The surface this nanobody covers on eukaryotic translation initiation factor eIF1, from Anaeramoeba flamelloides, combines short helices and loops, with aromatic and methionine side chains set among many acidic ones. All structures and binding changes described here come from computation, and none has been observed in an experiment.

Target sequence: MTDIQNLETYDPFEDVDQDTETKKTKTSVFQPIHLRVKTRRGKKKITTIENLSSEFDLKMMLKEMRKKFCCNGSIVNDERLGEVIQLSGDQREPVAEFLIQEEITTKRGIKIHGN

Starting binder sequence: QVQLQESGGGLVQAGGSLRLSCAASERTDLIRATGWFRQAPGREREFLAQIRLFHPGGYYAESVKDRTTISRDNAKNTVYLEMNNLNADDTGIYFCAARALLDPDSPEFTDYWGQGTQVTVSS

Residues are numbered sequentially along each chain, without an antibody numbering scheme. Each trial edits the binder and is compared with the running best, initially the starting design.

The binder's L53, in CDR2, packs against the target's M60 and E64. Would L53R be a predicted gain or loss for binding? A large loss. The variant has no reliable pose, so its contacts are unknown. Arginine might seem a good partner for E64, but its long, charged side chain probably suits the methionine less well than leucine does.

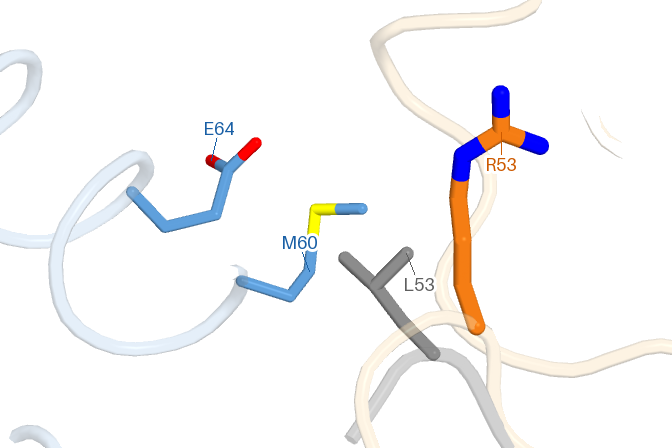
L53R laid onto the earlier design's pose beside target M60 and E64, with the old side chain gray, the new one orange and target residues blue. Dashes in these pictures mark polar contacts in a single prediction; the text follows the consensus of the predictions, so the two can differ.

In CDR3, D111 rests against the target's F13, close to the like charge of target D11. With D111V, would the binder be expected to hold on more firmly? Yes, more firmly. Valine packs against target P12 as well as F13, and binder R99 gains a salt bridge to target E103. The edit probably relieves repulsion while adding nonpolar contact, and it enters the running best.

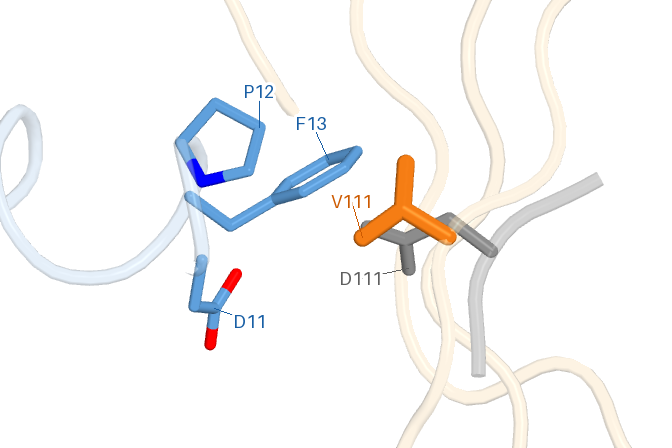
D111V with target D11, P12 and F13.

The binder's F54, in CDR2, nestles among target M60, M61, E64, F98 and E102, and its backbone hydrogen-bonds to that of target D57. Does F54Y sacrifice predicted binding strength? Yes, a great deal of it. Tyrosine keeps the backbone bond and most of the packing, but contact with E64 goes, as does a salt bridge from binder R52 to target D17. This largely nonpolar pocket may accommodate the extra hydroxyl poorly.

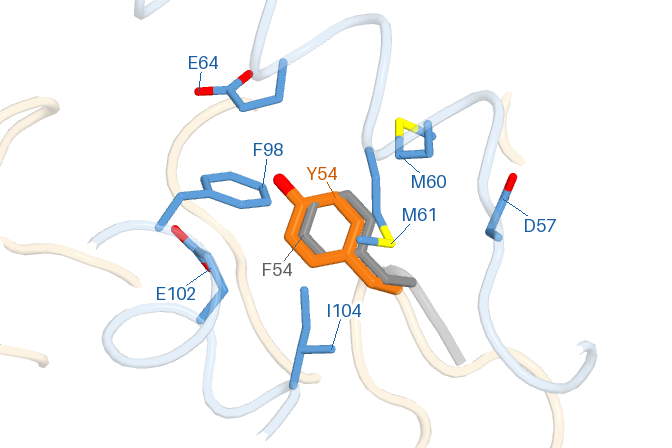
F54Y with target D57, M60, M61, E64, F98, E102 and I104.

The binder's D103, in CDR3, makes no lasting contact with the target. Is D103E expected to enhance affinity or reduce it? Neither. Glutamate also finds no steady partner, and lengthening a side chain away from the interface, with its charge unchanged, presumably matters little. The aspartate stays.

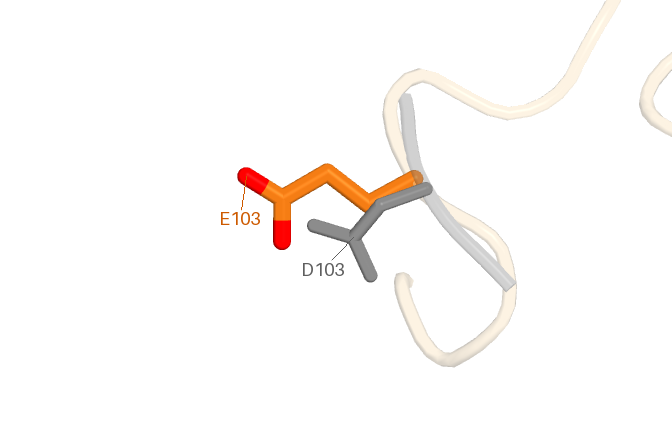
D103E, with no target residue near enough to be drawn.

The binder's V111 now lies against target P12 and F13. Judge the V111I variant: does predicted binding drop? No, it holds steady. Isoleucine touches the same residues, which suggests that either branched, nonpolar side chain serves and the extra carbon adds little. The running best keeps valine.

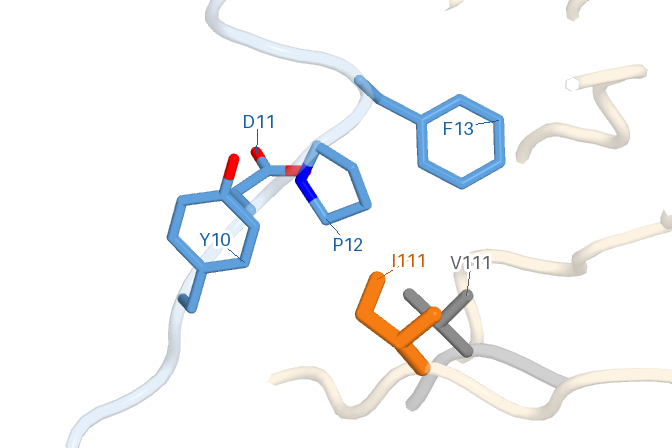
V111I with target Y10, D11, P12 and F13.

In CDR3, R99 forms salt bridges with target D11 and E103 and packs against D11 and F13. Could R99K weaken the modelled interaction? Unlikely; it should stay similar. Lysine retains the bridge to D11 and the contact with F13, though not the bridge to E103. A positive charge on a long stalk appears to be enough, but with nothing gained, arginine remains.

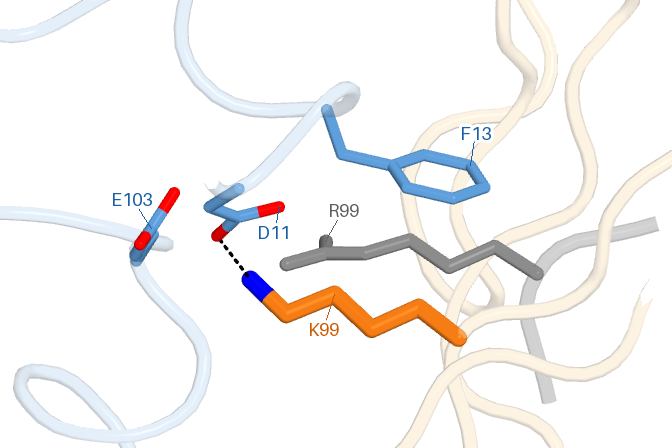
R99K with target D11, F13 and E103.

That leaves binder R99 paired with target D11 and E103 and leaning on F13. Would R99E be a gain or a loss in predicted binding? A large loss. No dependable pose emerges. Glutamate would put a negative charge between acidic residues, probably turning the attraction that arginine and lysine supply into repulsion.

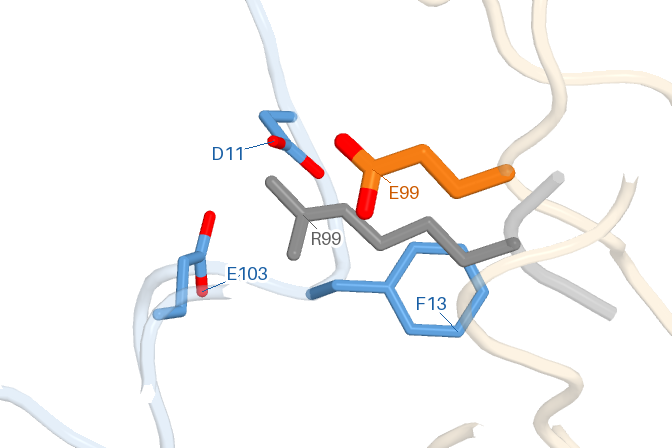
R99E with target D11, F13 and E103.

The binder's H55, in CDR2, hydrogen-bonds to target E55 and packs against E55 and F56. Given H55V, would the modelled binder grip the target more firmly? Yes, more firmly. Valine keeps only the contact with F56, and binder R52 loses its salt bridge to target E103. These contacts do not explain the gain, though a compact nonpolar residue may sit more comfortably by the aromatic ring. H55V joins the running best.

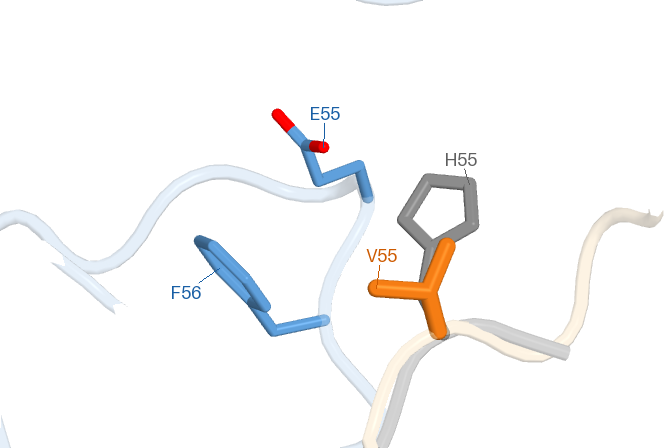
H55V with target E55 and F56.

In the running best, binder F54 touches target I104 along with M60, M61, E64, F98 and E102, and keeps its backbone bond to D57. Does F54Q give up binding strength in the prediction? Yes, and heavily. The variant cannot be placed on the target with confidence. A flexible, polar amide is probably a poor substitute for a flat ring among methionines and other nonpolar side chains.

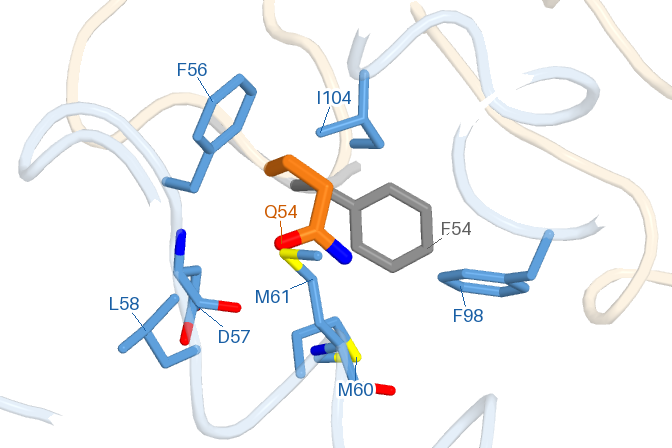
F54Q laid onto the earlier design's pose, with target F56, D57, L58, M60, M61, F98 and I104.

The binder's P56, in CDR2, rests against target D57, while T110, in CDR3, has no stable contact. Is P56V+T110I expected to be affinity-enhancing or affinity-reducing? Enhancing. Binder V56 packs against target E55 and D57 and forms a backbone hydrogen bond with E55, while I110 still has no steady partner. Unlike proline, valine has a backbone NH to donate, which could explain the gain, but neither edit is tested alone. Both are carried forward.

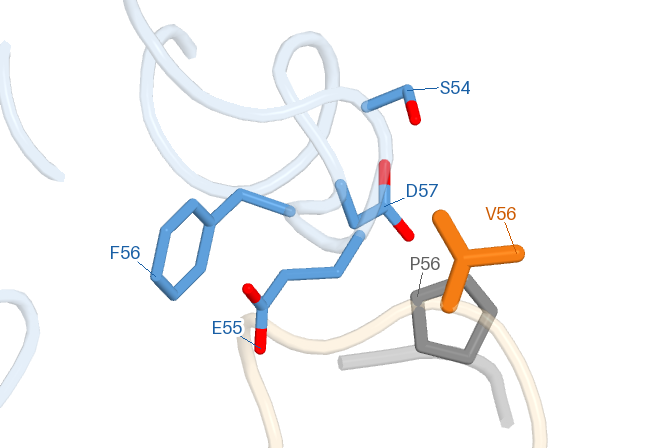
P56V, from P56V+T110I, with target S54, E55, F56 and D57.

At the base of CDR3, A97 touches the target's F13. Consider the A97P variant: does computed binding fall? No, it holds steady. Proline touches F13 too, so a small nonpolar residue of either shape seems to fit beside the ring. Alanine is retained.

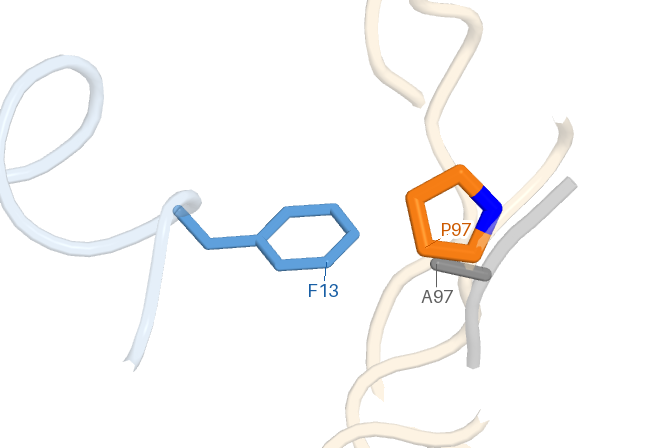
A97P with target F13.

Binder F54 still fills the pocket of target M60, M61, E64, F98, E102 and I104, with its backbone bonded to D57. Could F54G weaken the predicted interaction? Yes, it likely weakens it greatly. No trustworthy pose is found. Glycine would leave the pocket empty and may loosen the loop. Together with the tyrosine and glutamine results, this suggests that the site needs both the bulk and the nonpolar character of phenylalanine.

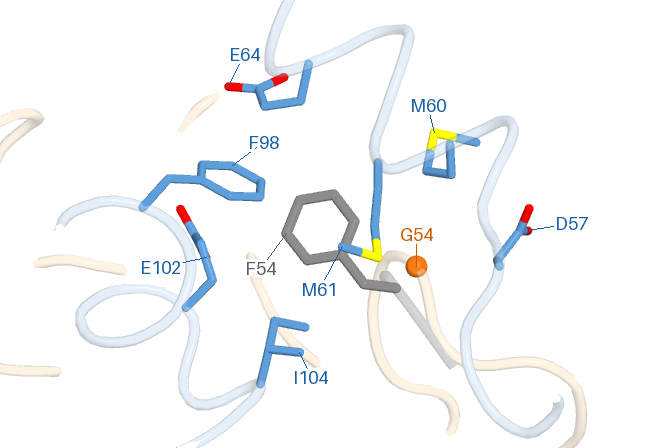
F54G laid onto the earlier design's pose, with target D57, M60, M61, E64, F98, E102 and I104.

In CDR1, G35 only grazes the target's F13. Would G35L count as a gain or a loss for modelled binding? Neither one. Leucine reaches target P12, the pose shifts, and binder R52 gains a hydrogen bond to the backbone of target E102. However, binder F37, F47 and A97 lose their contacts with target P12, V16 and F13, respectively. The added bulk seems to trade some contacts for others, and glycine stays.

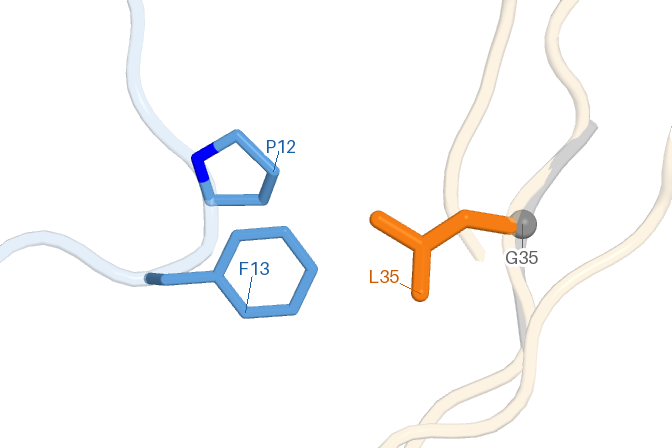
G35L with target P12 and F13, the old binder laid onto the new pose.

The binder's D105, in CDR3, just brushes target K68 and Q101. With D105F, would the binder be predicted to hold on more firmly? No, about as firmly as before. The ring makes no lasting contact, although binder R52 gains a hydrogen bond to the backbone of target E102. This position probably lies too far out for a large nonpolar residue to help, and the edit is dropped.

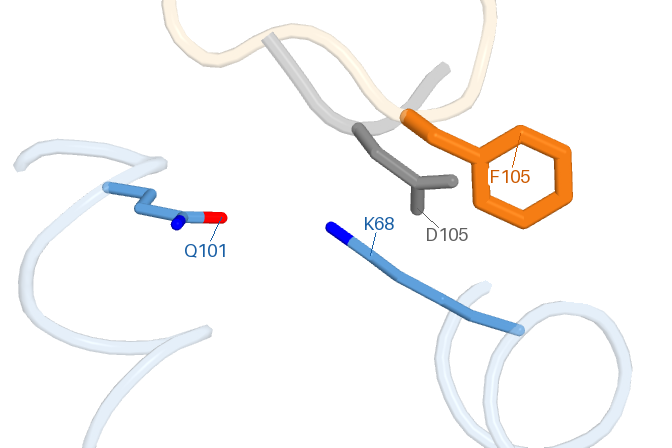
D105F with target K68 and Q101.

The binder's Y59, in CDR2, packs against target V16, and F109, in CDR3, against target E103. Does Y59K+F109E sacrifice predicted binding strength? Yes, it does. K59 forms a salt bridge with target D17 in place of the packing, and E109 makes no steady contact. Binder R52 gains a hydrogen bond to the backbone of target E102, but R99 loses its bridge to target E103. Lost aromatic packing or a new negative charge near E103 could be responsible, and the edits cannot be judged separately. Neither is kept.

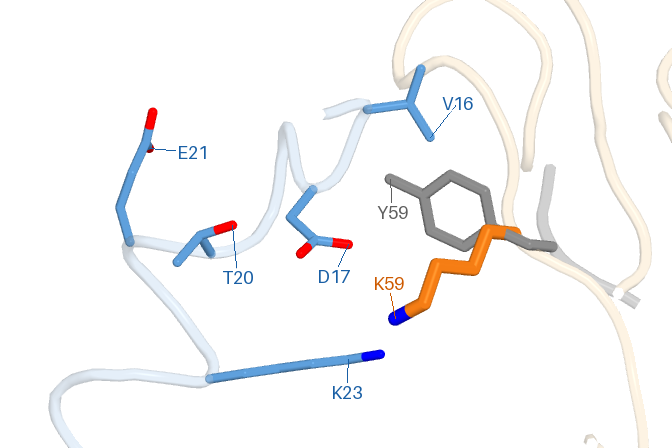
Y59K, from Y59K+F109E, with target V16, D17, T20, E21 and K23.

In CDR2, Q50 lies against the target's F13. Is Q50H expected to raise affinity or lower it? Neither. Histidine keeps that contact and hydrogen-bonds to target D17, while binder R52 gains a hydrogen bond to the backbone of target E102. Such bonds may do little more than replace bonds to water, and glutamine remains.

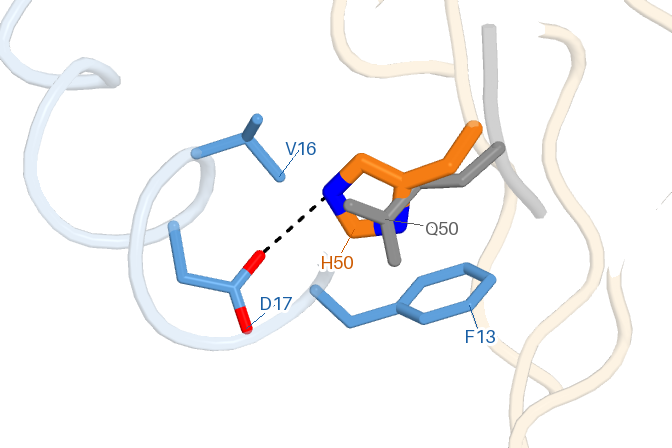
Q50H with target F13, V16 and D17.

The best design overall carries H55V+P56V+T110I+D111V. It is predicted to bind far better than the starting design, and its interface is modelled with confidence.

Final binder sequence: QVQLQESGGGLVQAGGSLRLSCAASERTDLIRATGWFRQAPGREREFLAQIRLFVVGGYYAESVKDRTTISRDNAKNTVYLEMNNLNADDTGIYFCAARALLDPDSPEFIVYWGQGTQVTVSS

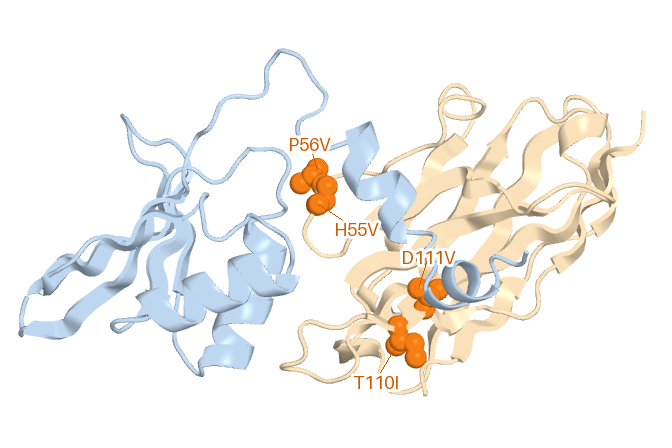
The whole final complex, with the target pale blue, the binder pale orange and the side chains that differ from the start as orange spheres.

The predictions favor a binder that covers two nonpolar patches on this target. Around target M60, M61, F98 and I104, they favor phenylalanine at binder position 54, with leucine beside it at 53. Next along the loop, they favor valine at 55 against target F56 and, in an edit tested only with T110I, valine at 56, whose backbone pairs with target E55. Around target P12 and F13, they favor valine or isoleucine at binder 111, among contacts from the binder's A33, F37, Q50, A97 and W113, while its F47 and Y59 cover target V16.

For the acidic residues bordering these patches, the predictions favor arginine or lysine at binder 99, facing target D11. Binder R32 also pairs with target E64 and E102, though it is never varied. They argue against negative charge at binder 99 or 111, arginine at 53, tyrosine, glutamine or glycine at 54, and replacing the aromatics at 59 and 109 together with charged residues. An extra hydrogen bond or salt bridge is not in itself a sign of stronger predicted binding.